Changing a minibinder against a Rieske (2Fe-2S) protein

The target is a Rieske (2Fe-2S) protein from the Terrabacteria group.

Target sequence: MAEFITVAATSDVEEGAAKAFEVKGAEVAVARSGSALYAFSDICTHRHCNLSMGGEIDGTTIRCECHGSMFSMETGEVIEGPATEAIKTYGVREQDGQIQVEA

Starting binder sequence: VKRKYRVISEAEAMRRVQSMSQEEFIEFILSYDFEDPFDVFALAFRRSEELDFEAVSRRIEREYVASLPPEIRRLAERHRDFLLRKWRRRKAA

Backbone model:
Amino acid sequence: MAEFITVAATSDVEEGAAKAFEVKGAEVAVARSGSALYAFSDICTHRHCNLSMGGEIDGTTIRCECHGSMFSMETGEVIEGPATEAIKTYGVREQDGQIQVEA
Amino acid sequence: VKRKYRVISEAEAMRRVQSMSQEEFIEFILSYDFEDPFDVFALAFRRSEELDFEAVSRRIEREYVASLPPEIRRLAERHRDFLLRKWRRRKAA
């Protein structure tokens, strides 16, 4: 059964940034862009680079620094290769001053 | 054209490039067929604190990337441009 797990304080993930957290054994990135938070697998599907490490956020997309694959943070779909497989997305919310990931 | 004799993985390439001079690095990159051709700019960027990334990436583009299949070349060049923007911002700071 899925549950919301606190991963950080609201202030720990700044606008335009992503940070990685371990959630039930998975590496999950949480990103803030505009008025929204996004949670998704931190592992780029091309070669397993960490998206939070130098990834570029632009609107609702994130581009992996390693080889340039681009994903939707909303749906996890591949926008631009070389990756060919989507990343997993997670529910995320801010509640009581905390960022919580649904896993 | 396959280059069966000199294929190299990212992990092996990363181990070998850590202490290279700029010319050694360029010669190394141009001497191998990479398993993943997108590694060439990734490796150059990882050395970009010590090396002139703009000069290195220009050599790699001219002598390796320009010969890749068009679809792969386009993606590699977009990756290079992304990394150049990051490098230039870092240099300006």

All structures and binding effects here are computed predictions, and none was measured by experiment.

What does H79->N, in the binder's helix 5, do to the starting design?

Prediction: Binding is weaker. H79 hydrogen-bonds to the backbone of target E65 and C66 and rests against H67 and G68. Asparagine still touches H67, but bonds to the backbone of G68 instead, while binder K86 gains packing against target E65. The shorter amide seems an incomplete substitute for the ring. The starting design remains the reference, the best design so far and the basis for the next mutant.

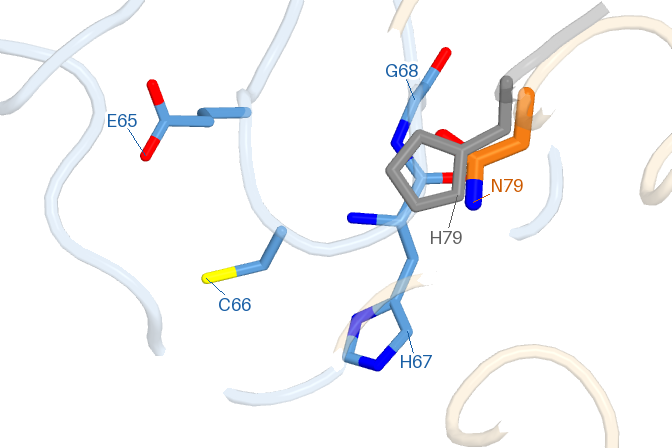
H79->N beside target E65, C66, H67 and G68, with the old side chain in gray, the new one in orange and target residues in blue. In every panel, a dashed line is a polar contact in that particular model; the text follows the consensus of the predictions, so the two can differ.

How does the binder fare with D39->W in helix 3?

Prediction: The mutant underperforms badly in silico. D39 forms a salt bridge with target R47 and a hydrogen bond with H67. Tryptophan brings bulk and no negative charge, and the mutant has no reliable pose from which to read new contacts.

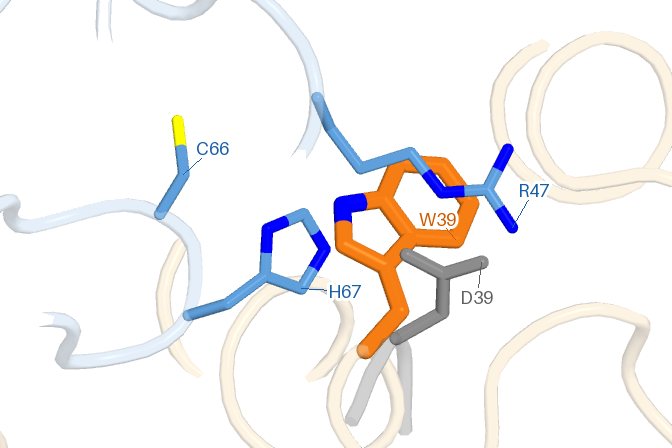
D39->W with target R47, C66 and H67.

And D39->Y, at the same position?

Prediction: Affinity is expected to fall sharply, again without a dependable pose. Tyrosine can hydrogen-bond but cannot replace the charge facing target R47. Both aromatic mutants suggest a need for a small acid here, though they do not separate size from charge. D39 stays.

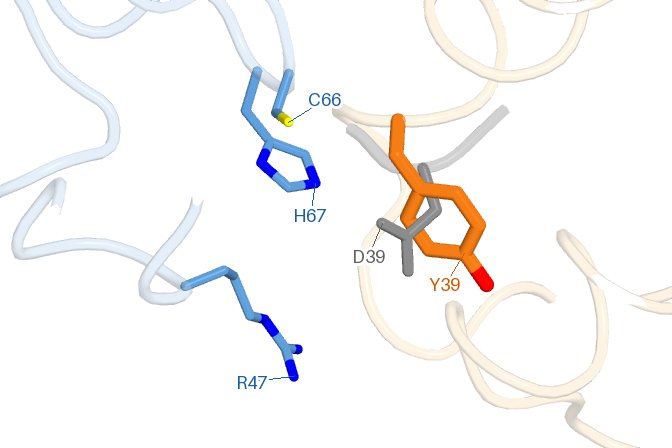
D39->Y near target R47, C66 and H67.

What follows from F82->H in the binder's helix 5?

Prediction: Binding is much weaker. F82 lies against target E56, R63 and E65, charged residues whose carbon stems can support a nonpolar ring. The smaller, more polar histidine loses E65, and binder R85 loses its salt bridge to target E56. The site may need phenylalanine's particular shape, and the mutation is dropped.

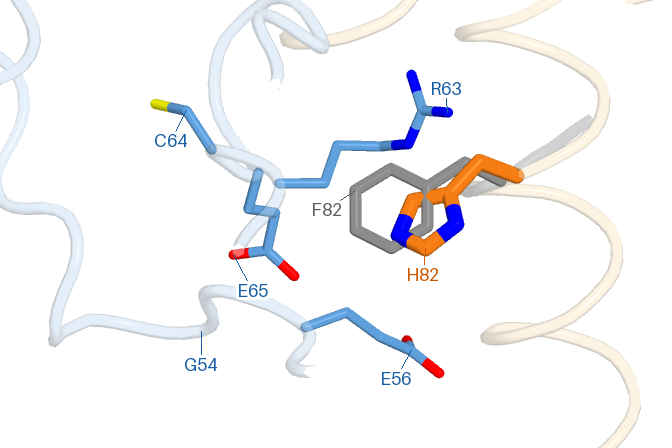
F82->H among target G54, E56, R63, C64 and E65.

What about H79->A in the binder?

Prediction: This mutant falls far below the reference in silico, and its placement on the target is uncertain. A methyl group cannot make histidine's hydrogen bonds to the backbone of target E65 and C66. Together with the milder loss for asparagine, this suggests that both reach and hydrogen bonding matter, so H79 is retained.

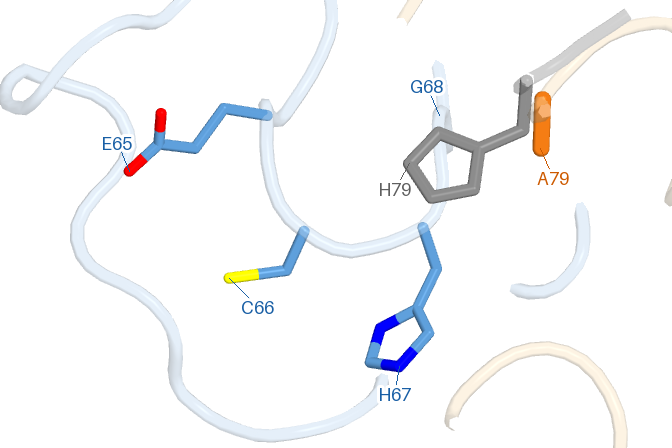
H79->A next to target E65, C66, H67 and G68.

How does R46->F in helix 3 affect the binder?

Prediction: Binding is essentially unchanged. Neither side chain makes lasting contact with the target, which probably explains why so large a chemical change matters so little. The reference keeps R46.

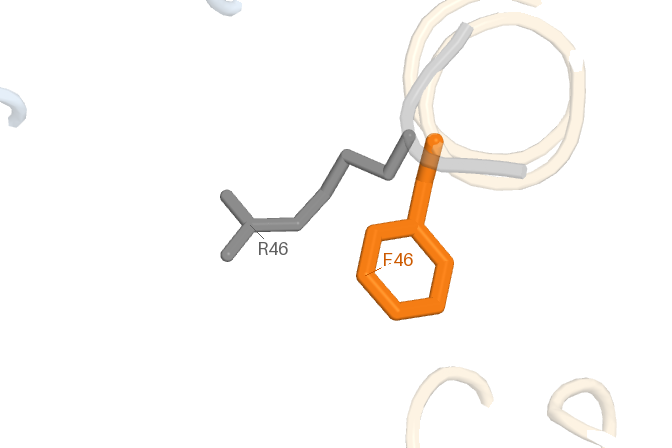
R46->F, with no target residue near enough to draw.

What is the effect of R78->N in the binder's helix 5?

Prediction: The mutation is expected to enhance affinity. R78 forms a salt bridge with target E80, but also puts its positive charge close to target R63. Neutral asparagine still touches E80 and hydrogen-bonds to it. Relief from repulsion plausibly outweighs the lost salt bridge, a reminder to check all the neighbors of a charged group. This mutant becomes the reference.

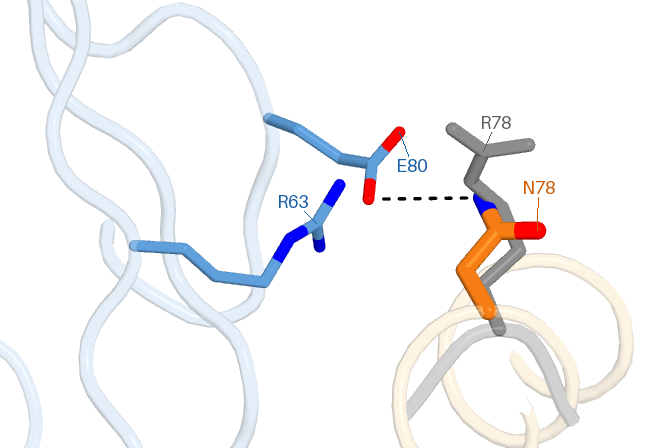
R78->N with target R63 and E80.

With N78 in place, how does the binder respond to F82->M?

Prediction: Binding is far weaker. Methionine touches the same target residues as phenylalanine, E56, R63 and E65, so the contacts alone do not explain the loss. A flexible chain may cover this surface less well than a rigid, flat ring. The reference is unchanged.

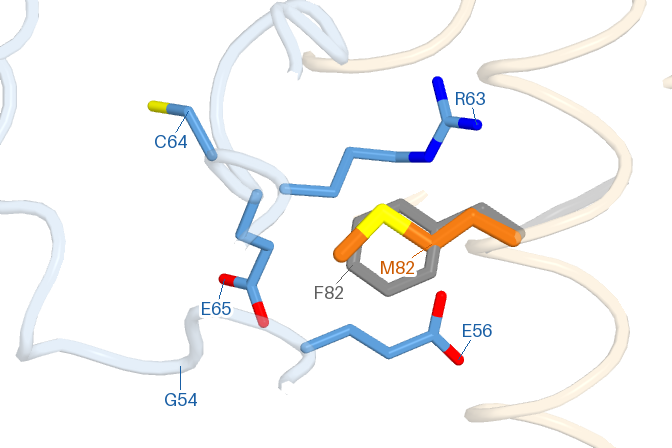
F82->M beside target G54, E56, R63, C64 and E65.

Where does F82->Y leave the binder?

Prediction: It underperforms the reference by a wide margin in silico. Tyrosine preserves the packing on target E56, R63 and E65 and adds a hydrogen bond to the backbone of G54. The contacts show no obvious cause, but the hydroxyl may crowd the site or be costly to remove from water. An extra hydrogen bond need not be a net gain, and F82 stays.

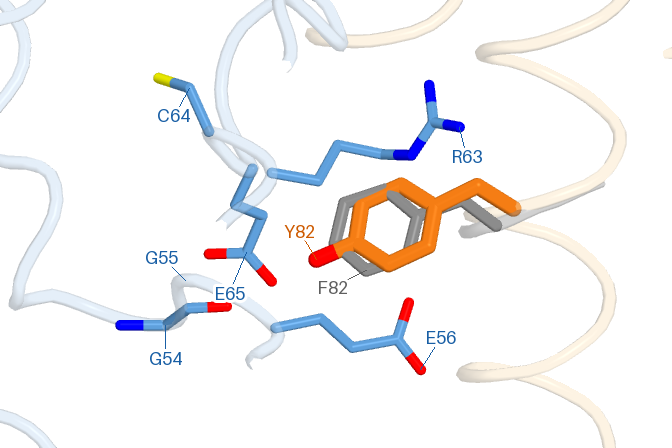
F82->Y among target G54, G55, E56, R63, C64 and E65.

What happens with L83->M, the next position along the binder's helix 5?

Prediction: A large reduction in affinity is expected. L83 only grazes target E65, whereas methionine rests against it. However, binder F45 loses its own contact with E65, and binder R85 now lies near the like-charged target R63. The new contact may come at the expense of the surrounding fit, and it is not carried forward.

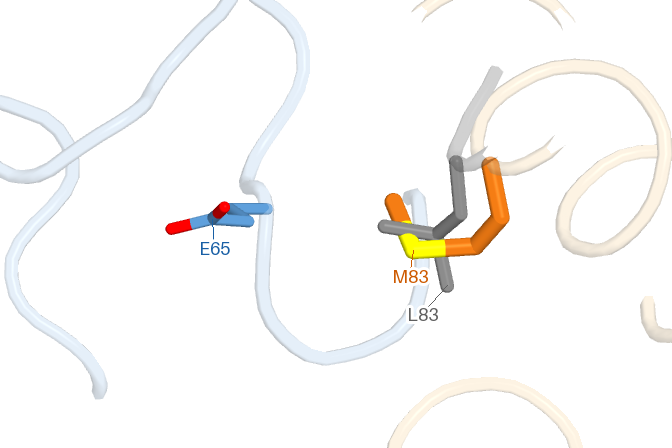
L83->M next to target E65.

What does L75->R in helix 5 mean for the binder?

Prediction: Binding weakens greatly. L75 sits against target E80 and G81. Arginine keeps only G81 and forms no salt bridge with E80, although binder E10 gains a hydrogen bond to target H67. This spot appears to call for nonpolar packing, even beside an acid. L75 remains.

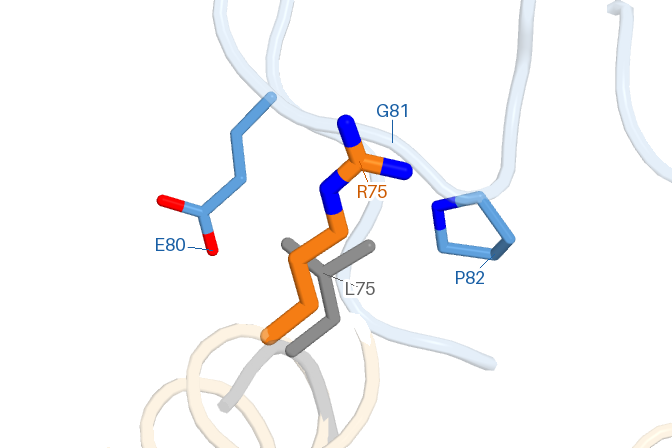
L75->R with target E80, G81 and P82.

How does F82->V in the binder compare with the reference?

Prediction: It strongly underperforms in silico and yields no trustworthy pose. Short, branched valine probably cannot span target E56, R63 and E65, and it is less suited to a helix. Taken with histidine, methionine and tyrosine, it suggests that neither nonpolar character nor a ring is enough alone. F82 is kept.

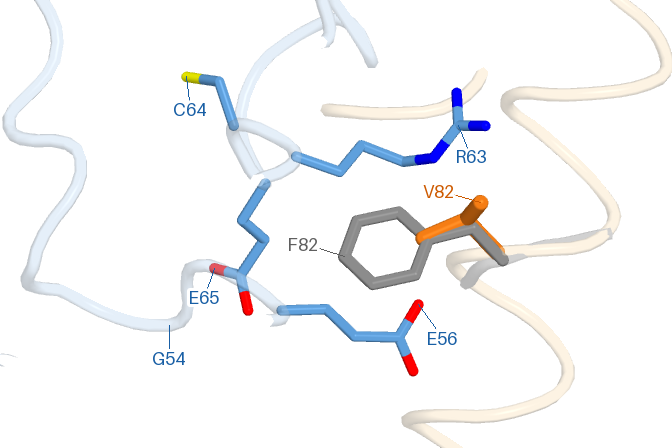
F82->V laid onto the earlier design's pose, with target G54, E56, R63, C64 and E65.

What comes of A42->L in the binder's helix 3?

Prediction: Binding is stronger. Alanine scarcely reaches target C66, while leucine packs against it. The larger nonpolar side chain likely fills spare room at the interface while remaining comfortable in a helix. L42 joins N78 in the new reference.

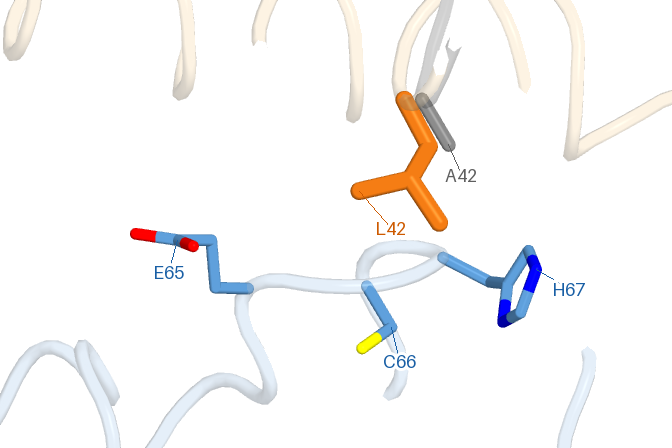
A42->L beside target E65, C66 and H67.

What does L75->M do to this binder?

Prediction: Affinity is expected to stay about level. Methionine covers target E80 and G81 just as leucine does. Set beside the arginine result, this suggests that nonpolar character matters more here than exact shape. The reference retains leucine.

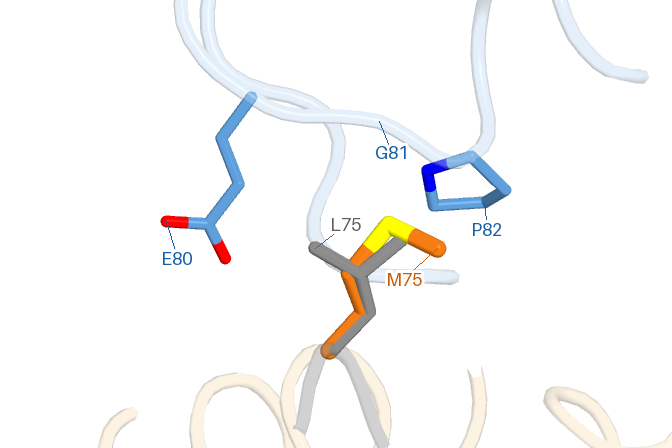
L75->M near target E80, G81 and P82.

What is the outcome of F45->W in the binder's helix 3?

Prediction: The mutant outperforms the reference in silico. Phenylalanine only packs against target E65. Tryptophan keeps that contact and adds a hydrogen bond, which its ring NH is able to donate. Serving both the carbon stem and the polar atoms of the glutamate probably accounts for the gain. The reference now carries W45 as well.

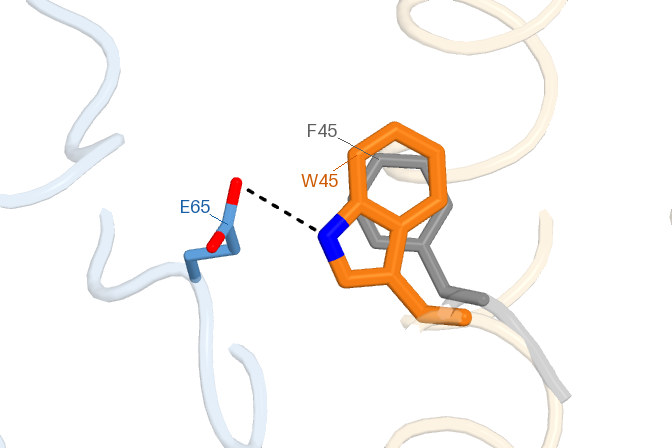
F45->W with target E65.

How does I72->V in helix 5 affect the binder?

Prediction: Binding hardly changes. Neither residue touches the target consistently, and the loss of a little nonpolar bulk seems to be tolerated. I72 stays in the reference.

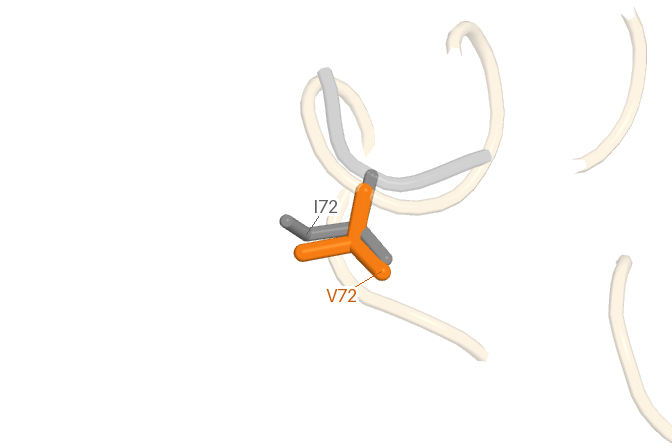
I72->V, with no target residue within drawing range.

And what of E61->A in the binder's helix 4?

Prediction: The mutant performs about as well as the reference in silico. Neither glutamate nor alanine has a persistent target partner, so removing the charge apparently costs the interface nothing. The mutation is not adopted.

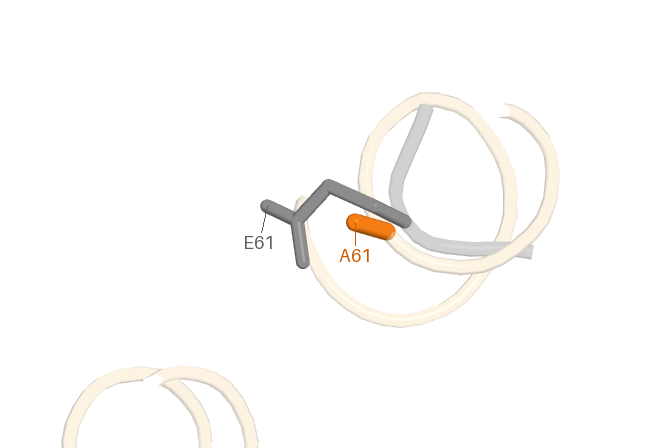
E61->A, with no target residue close enough to show.

The best design overall is A42->L/F45->W/R78->N. It far outperforms the starting binder in silico, and its interface is predicted with confidence.

Final binder sequence: VKRKYRVISEAEAMRRVQSMSQEEFIEFILSYDFEDPFDVFLLAWRRSEELDFEAVSRRIEREYVASLPPEIRRLAENHRDFLLRKWRRRKAA

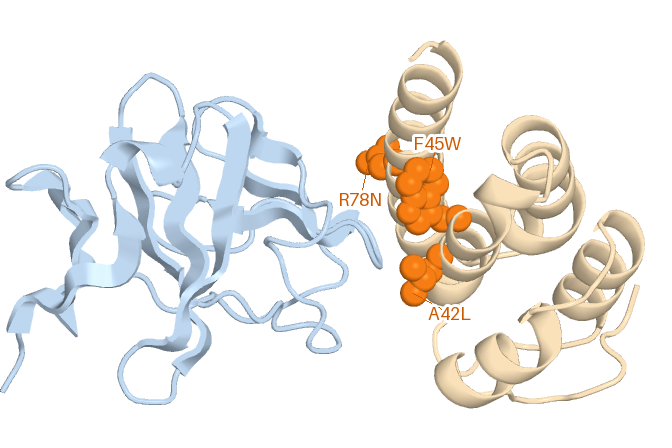
The whole final complex, with the target in pale blue, the binder in pale orange and the side chains that differ from the start as orange spheres.

What does this target want from a binder? The predictions favor an interface carried by helices 3 and 5. On helix 3, they favor a small acid at 39 facing target R47 and H67, leucine at 42 against C66 and H67, and tryptophan at 45 to pack on and hydrogen-bond with E65. On helix 5, they favor leucine or methionine at 75 over target E80 and G81, neutral asparagine at 78 beside E80, histidine at 79 for the backbone of E65 and C66, and phenylalanine at 82 across E56, R63 and E65.

Other modelled contacts support these, although no mutant tests them. Binder D36 engages target H46 and R47, and binder F38 lies against H67 and P82. Binder R74, K86 and R89 form salt bridges with target E80, E65 and E56, respectively.

The predictions argue against large aromatics at binder position 39, arginine at 75, a positive charge at 78 near target R63, smaller side chains at 79, methionine at 83 and every replacement tried at 82. The mutations tried at 46, 61 and 72, which lack steady contact with the target, make little predicted difference.